# Fitting a minibinder to a beta-hydroxyacyl-ACP dehydratase

This site mixes aromatic and aliphatic side chains with charged groups and exposed backbone. A binder has to cover the greasy parts without stranding the polar ones, which lose their water as the surfaces meet. The target is a beta-hydroxyacyl-ACP dehydratase from Eubacteriales, and the binder has 67 residues.

Target sequence: MSEMVLLNRDNMYEYFRQTKEFIFLDEVMVYPGEYAVGKKYISEEEWYFKYHFPNNPMMPGVFQMEAMMQTGGLIVNTLPGKKEASILFDSAKNIRILSMVRPNNIITTNVRLISYKRGIMKLEGQVELKDKIISKMDFSLILPNELPKISL

Starting binder: MKKKLYEVYIIEFDENGKPKSMKSEMYEEGETIELEGFPKLKVEDDLFFQINEKNVLWVEPLPEEED

Nothing here is measured in a lab: the structures and the effect of every change are computed predictions. Each variant is built on, and compared with, the reference, meaning the best design so far. Swaps are always in the binder, and the residues they contact are the target's.

## 1. Positions 19 and 22

Proline 19 goes to leucine and methionine 22 to serine. Binder Pro19 rests on target Glu21 and Trp47, while Met22 lies against Trp47, Tyr51, His52, Pro60 and Phe63.

Introducing the pair decreases predicted affinity, and no reliable complex emerges. Serine is probably too small and polar for that aromatic patch, though losing proline's rigidity may also matter.

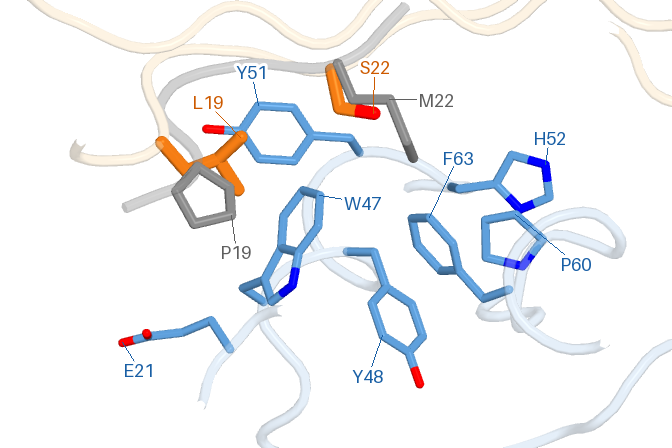
Proline 19 to leucine and methionine 22 to serine, overlaid on the reference pose near Glu21, Trp47 and Tyr51, with old side chains gray, new ones orange and target residues blue. Each close-up shows one of several predicted models, with close polar atoms joined by dashes; the discussion ignores those that don't recur across predictions.

## 2. Positions 56 and 60

Valine 56 goes to lysine and glutamate 60 to glutamine. Val56 has no lasting contact; Glu60 hydrogen bonds to the backbone of target Gly61 and Val62.

Predicted affinity improves, making this the reference. Lys56 reaches target Phe22 and forms a salt bridge with Glu66, while Gln60 keeps the backbone bonds. Either the new ion pair or no longer burying a carboxylate could be responsible.

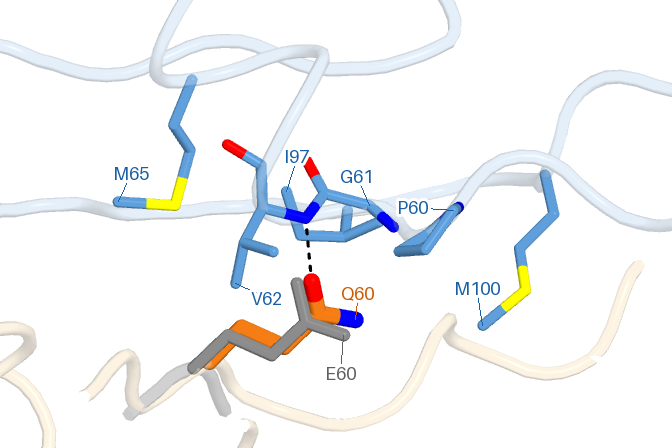
Glutamate 60 to glutamine beside target Pro60, Gly61 and Val62.

## 3. Positions 22 and 48

Methionine 22 goes to glutamate and phenylalanine 48 to tryptophan. Met22 sits among the target aromatics around Trp47, and Phe48 touches Met65 and Phe89.

With these swaps, the modelled hold loosens sharply and the docking becomes uncertain. A charge among those rings is likely costly, and the larger indole may not fit.

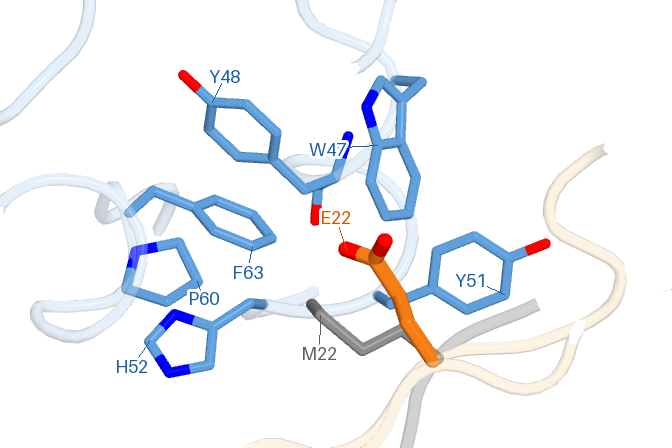
Methionine 22 to glutamate, overlaid on the reference pose near target Trp47, Tyr51 and Phe63.

## 4. Positions 16 and 17

Asparagine 16 goes to tyrosine and glycine 17 to threonine. Asn16 grazes target Thr19, to which Gly17 makes a backbone hydrogen bond.

Introducing them lowers predicted affinity. Both new residues only brush Thr19, and the bond is gone. The loop may need a backbone conformation that is easy for glycine and awkward for branched threonine.

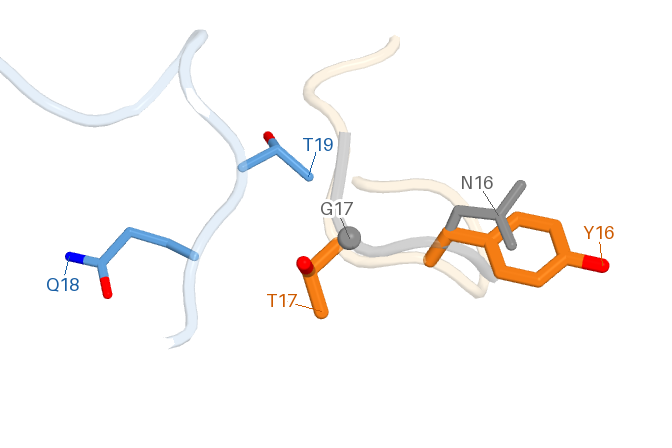
Asparagine 16 to tyrosine and glycine 17 to threonine near target Gln18 and Thr19.

## 5. Positions 9 and 45

Tyrosine 9 goes to phenylalanine and aspartate 45 to threonine. Tyr9 hydrogen bonds to target His52 and lies against it, Pro60 and Val62; Asp45 skims Ile95.

Computed affinity is maintained, and the reference stays. Phe9 keeps the packing without the hydrogen bond, and Thr45 has no regular partner. The ring seems to matter more than its hydroxyl.

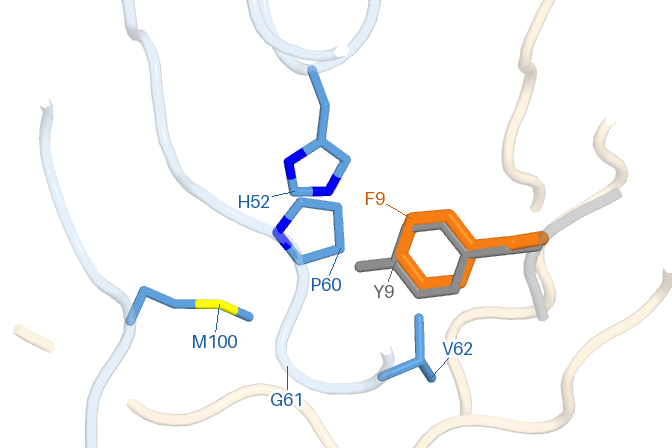
Tyrosine 9 to phenylalanine against target His52, Pro60 and Val62.

## 6. Positions 9 and 60

Tyrosine 9 goes to tryptophan and glutamine 60 to lysine. Both touch target Val62, with Tyr9 bonded to His52 and Gln60 to the Gly61–Val62 backbone.

With this pair, the predicted hold loosens, leaving no trustworthy pose. Tryptophan may crowd the spot, or lysine's positive charge may sit badly by the backbone amides at the start of a target helix.

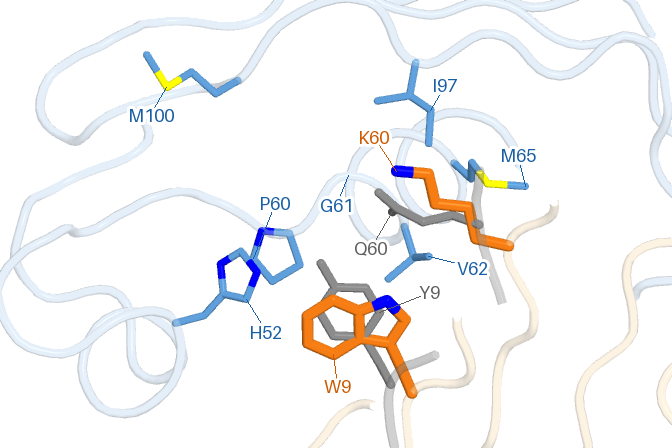
Tyrosine 9 to tryptophan and glutamine 60 to lysine near target His52, Gly61 and Val62.

## 7. Positions 19 and 48

Proline 19 goes to methionine and phenylalanine 48 to valine. Pro19 contacts target Glu21 and Trp47; Phe48 contacts Met65 and Phe89.

Introducing both greatly decreases predicted affinity, and the binder finds no convincing placement. Valine may leave a gap, and methionine may let the loop flex. Each position now features in two setbacks, though neither is tested alone.

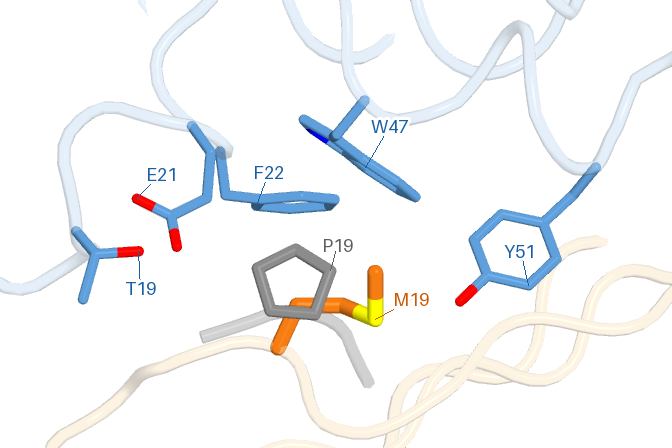
Proline 19 to methionine near target Glu21, Phe22 and Trp47.

## 8. Positions 45, 56, 63 and 66

Aspartate 45 goes to threonine, lysine 56 to leucine, proline 63 to phenylalanine and glutamate 66 to aspartate. Lys56 touches target Phe22 and pairs with target Glu66, Pro63 lies on Ile97 and Met100, and the binder's two acids are peripheral.

Predicted affinity worsens. Leu56 still meets Phe22 but cannot form the salt bridge, and the other new residues make no stable contact. Losing the ion pair or the proline's packing could explain it.

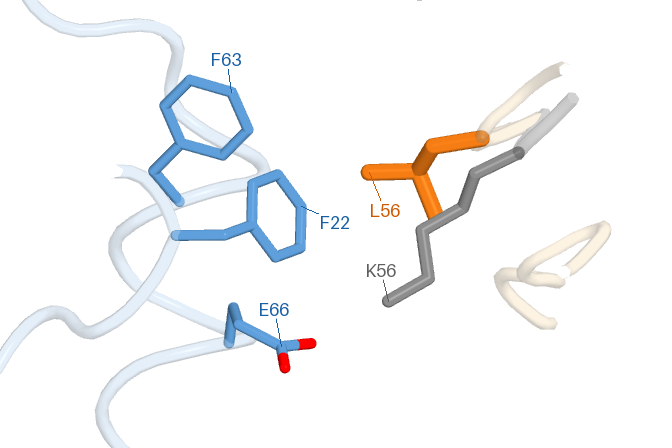
Lysine 56 to leucine near target Phe22, Phe63 and Glu66.

## 9. Positions 59 and 60

Valine 59 goes to phenylalanine and glutamine 60 to methionine. Val59 hardly meets target Val62, while Gln60 bonds to the Gly61–Val62 backbone.

With these swaps, the modelled hold is essentially unchanged, so neither is kept. Phe59 finds no lasting partner. Met60 gives up the hydrogen bonds but covers Gly61, Val62 and Ile97, so nonpolar contact may compensate.

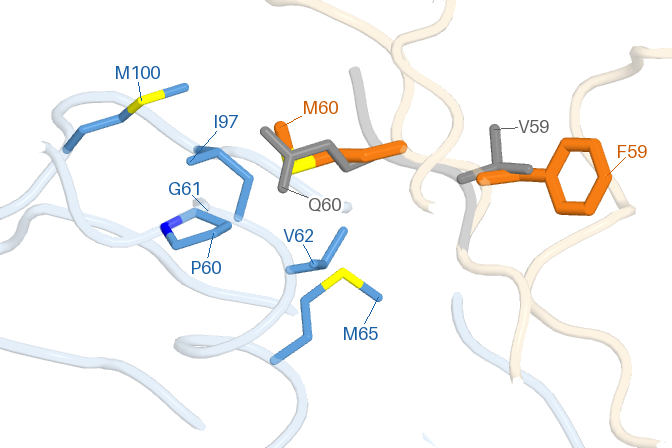
Valine 59 to phenylalanine and glutamine 60 to methionine near target Gly61, Val62 and Ile97.

## 10. Positions 11 and 49

Isoleucine 11 goes to glutamate and phenylalanine 49 to glutamine. Ile11 nestles against target Phe22, Trp47 and Phe63, and Phe49 against Met69 and Phe89.

Introducing them cuts predicted affinity severely, with no dependable complex. Both put polar groups on greasy surfaces, where they would probably shed water for little return.

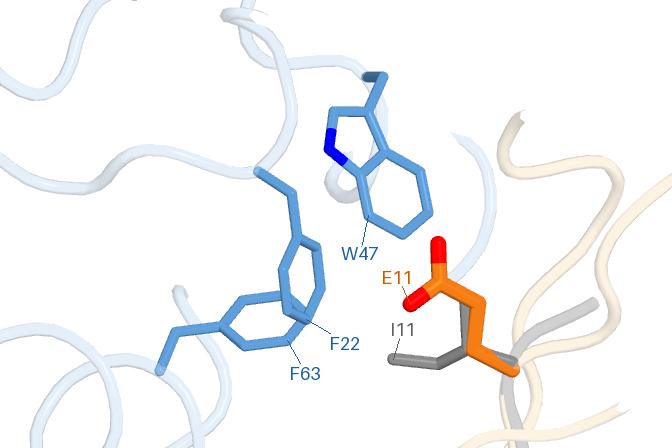
Isoleucine 11 to glutamate, overlaid on the reference pose by target Phe22, Trp47 and Phe63.

## 11. Positions 7 and 46

Glutamate 7 goes to isoleucine and aspartate 46 to leucine. Glu7 only skirts target His52, Phe53 and Met100, and Asp46 grazes Ala92.

Computed affinity declines. Neither new side chain engages the target. Elsewhere, binder Pro19 gains Phe22, but Ser21 loses Tyr51 and Met22 loses Phe63. The added hydrophobicity buys no direct contact and may shift the binder's seating.

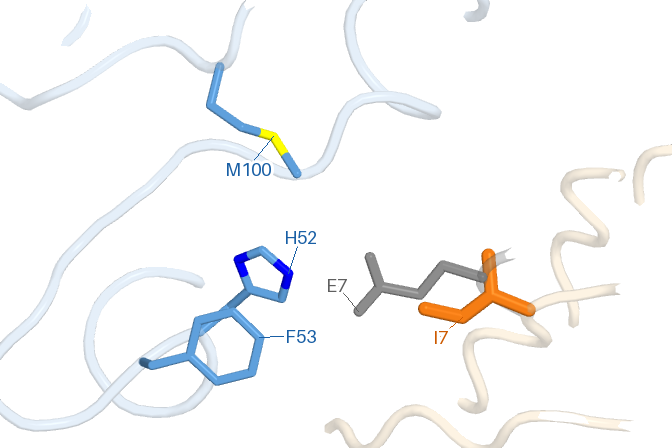
Glutamate 7 to isoleucine near target His52, Phe53 and Met100.

## 12. Positions 18 and 20

Lysine 18 goes to isoleucine and lysine 20 to methionine. Lys18 lies along target Glu21, and Lys20 makes a backbone hydrogen bond to Tyr51.

With both replaced, the predicted hold loosens drastically and the pose is unresolved. Removing positive charge near Glu21 is a plausible cause, as is disturbing the loop around binder Pro19.

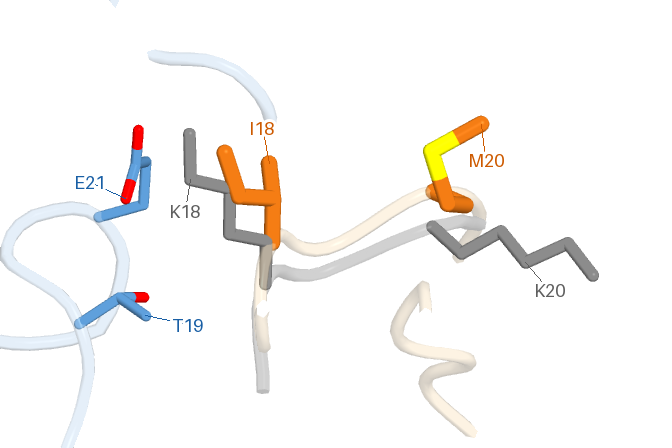
Lysine 18 to isoleucine and lysine 20 to methionine near target Thr19 and Glu21.

## 13. Positions 20 and 49

Lysine 20 goes to alanine and phenylalanine 49 to methionine. Lys20 bonds through its backbone to target Tyr51; Phe49 touches Met69 and Phe89.

Introducing these leaves predicted affinity about level, and the reference stands. Ala20 preserves the bond, and Met49 retains Phe89 while losing Met69. Apparently position 20 can do without its charge and position 49 without its ring.

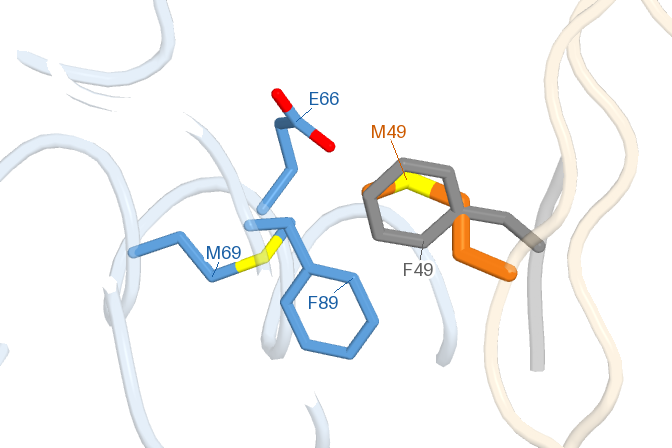
Phenylalanine 49 to methionine near target Glu66, Met69 and Phe89.

## 14. Positions 11 and 62

Isoleucine 11 goes to valine and leucine 62 to isoleucine. Ile11 contacts target Phe22, Trp47 and Phe63, whereas Leu62 just brushes Ile97.

Modelled affinity holds steady, and the variant is set aside. Val11 keeps Trp47 and Phe63 but not Phe22, and Ile62 makes no persistent contact. A smaller nonpolar group seems sufficient at position 11.

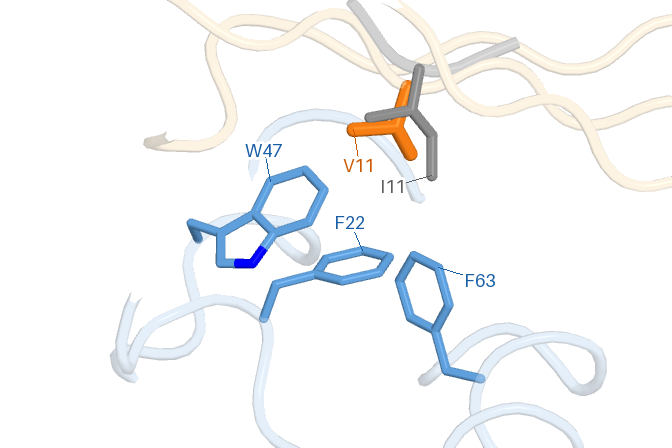
Isoleucine 11 to valine against target Phe22, Trp47 and Phe63.

## 15. Positions 11 and 24

Isoleucine 11 again goes to valine, now with serine 24 to phenylalanine. Ile11 has the same aromatic partners, and Ser24 sits at the fringe of target His52 and Phe53.

With this combination, the predicted hold hardly changes, and the reference remains. Phe24 meets Phe53, and binder Trp58 gains a hydrogen bond to Glu66. These gains may be offset as Val11 and Lys56 lose Phe22, and Pro61 loses Ile95.

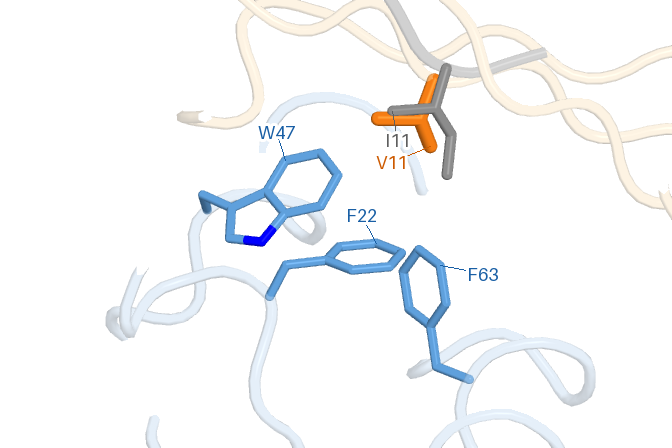
Isoleucine 11 to valine beside target Phe22, Trp47 and Phe63.

## 16. Positions 58 and 62

Tryptophan 58 goes to tyrosine and leucine 62 to glutamate. Trp58 spans target Phe22, Val62, Glu66 and Met69; Leu62 scarcely reaches Ile97.

Introducing the pair increases predicted affinity, and it becomes the reference. Tyr58 keeps Phe22 and Val62 and hydrogen bonds to Glu66, while Glu62 has no fixed partner. A phenol suits a carboxylate bordered by nonpolar groups, making it the likelier cause, though the swaps are not separated.

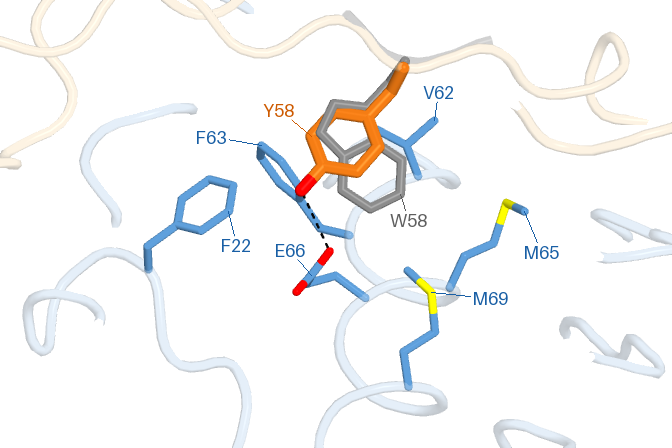
Tryptophan 58 to tyrosine near target Phe22, Val62 and Glu66.

## 17. Positions 11, 13, 29 and 49

Isoleucine 11 goes to valine, phenylalanine 13 to leucine, glutamate 29 to aspartate and phenylalanine 49 to leucine. Ile11 and Phe13 share target Phe22, Phe49 touches Met69 and Phe89, and Glu29 has no sustained contact.

Predicted affinity improves, and all four swaps carry forward. Val11 meets Phe22 and Trp47, Leu13 keeps Phe22, Leu49 only grazes Glu66, and Asp29 stays uninvolved. Binder Pro19, Asp45 and Asp46 gain Phe22, Ile95 and Ser91 respectively, although some contacts lapse, including a salt bridge from Lys18 to Glu21. Smaller side chains may let the binder settle differently, but no single swap can take the credit.

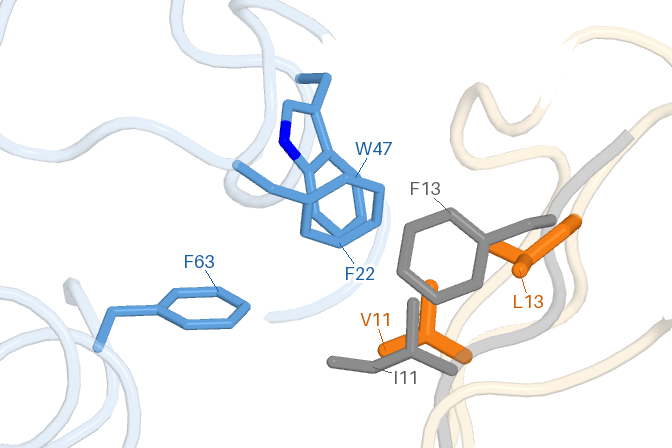
Isoleucine 11 to valine and phenylalanine 13 to leucine near target Phe22, Trp47 and Phe63.

## 18. Positions 20 and 25

Lysine 20 goes to isoleucine and glutamate 25 to lysine. Lys20 supplies the backbone bond to target Tyr51, and Glu25 has no regular contact.

With these swaps, the modelled hold weakens greatly and no credible pose remains. The contacts do not explain this, since alanine is tolerated at position 20. Hydrophobic bulk there, or the charge reversal at 25, may unsettle the strand.

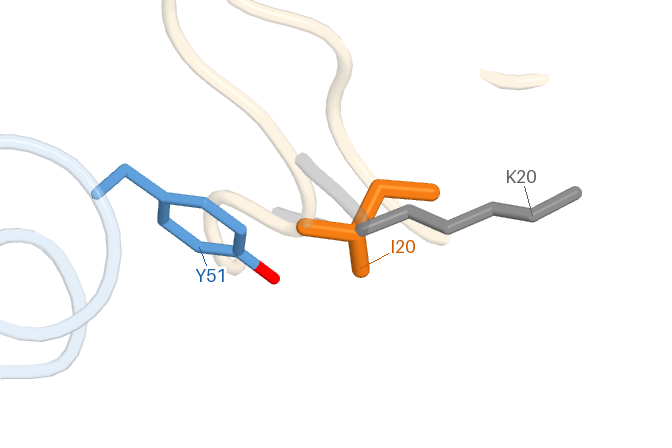
Lysine 20 to isoleucine, overlaid on the reference pose beside target Tyr51.

## 19. Positions 56 and 61

Lysine 56 goes to glycine and proline 61 to valine. In this reference, Lys56 rests on target Phe22 and Pro61 on Ile95.

Introducing them sharply reduces predicted affinity, and the complex is no longer well defined. Glycine removes a contact and favors strands poorly, while valine lacks proline's constraint, so the strand carrying binder Tyr58 and Gln60 may lose its shape.

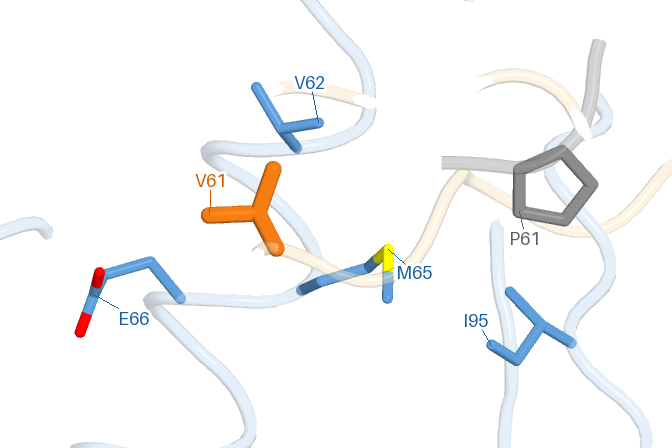
Proline 61 to valine, overlaid on the reference pose near target Val62, Met65 and Ile95.

## What this target wants

Variant 17 is the best design overall, combining the swaps of variants 2, 16 and 17. Its modelled interface is confident, and it is predicted to bind far better than the start.

Final binder: MKKKLYEVYIVELDENGKPKSMKSEMYEDGETIELEGFPKLKVEDDLFLQINEKNKLYVQPEPEEED

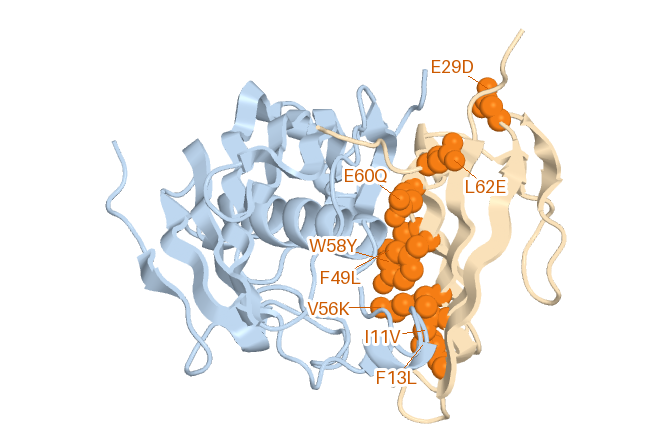
The final complex, with the target pale blue, the binder pale orange and side chains that differ from the start as orange spheres.

The predictions favor nonpolar side chains of moderate size against the target's aromatics: binder Val11, Leu13 and Pro19 around Phe22 and Trp47, and Met22 among Trp47, Tyr48, Tyr51, His52 and Phe63. They favor a six-membered aromatic ring at binder position 9, over His52 and Pro60, and phenylalanine at 48, against Met65, Met69 and Phe89. Position 49 accepts methionine or leucine.

Polar groups fare best with a specific partner, as with binder Tyr58 at Glu66 and Gln60 at the Gly61–Val62 backbone, although methionine also serves at 60. Binder Lys56 is worth keeping on Phe22, as are Pro61 and Pro63 on Ile95 and Ile97. At the edge, binder Glu64 pairs with Arg96, a contact no variant probes.

The predictions argue against polar replacements at binder positions 11, 22 and 49, resizing Phe48, replacing Gly17, Lys18 or the interface prolines, and adding grease where it finds no partner. Because every variant changes several residues, these preferences remain inferences from combinations.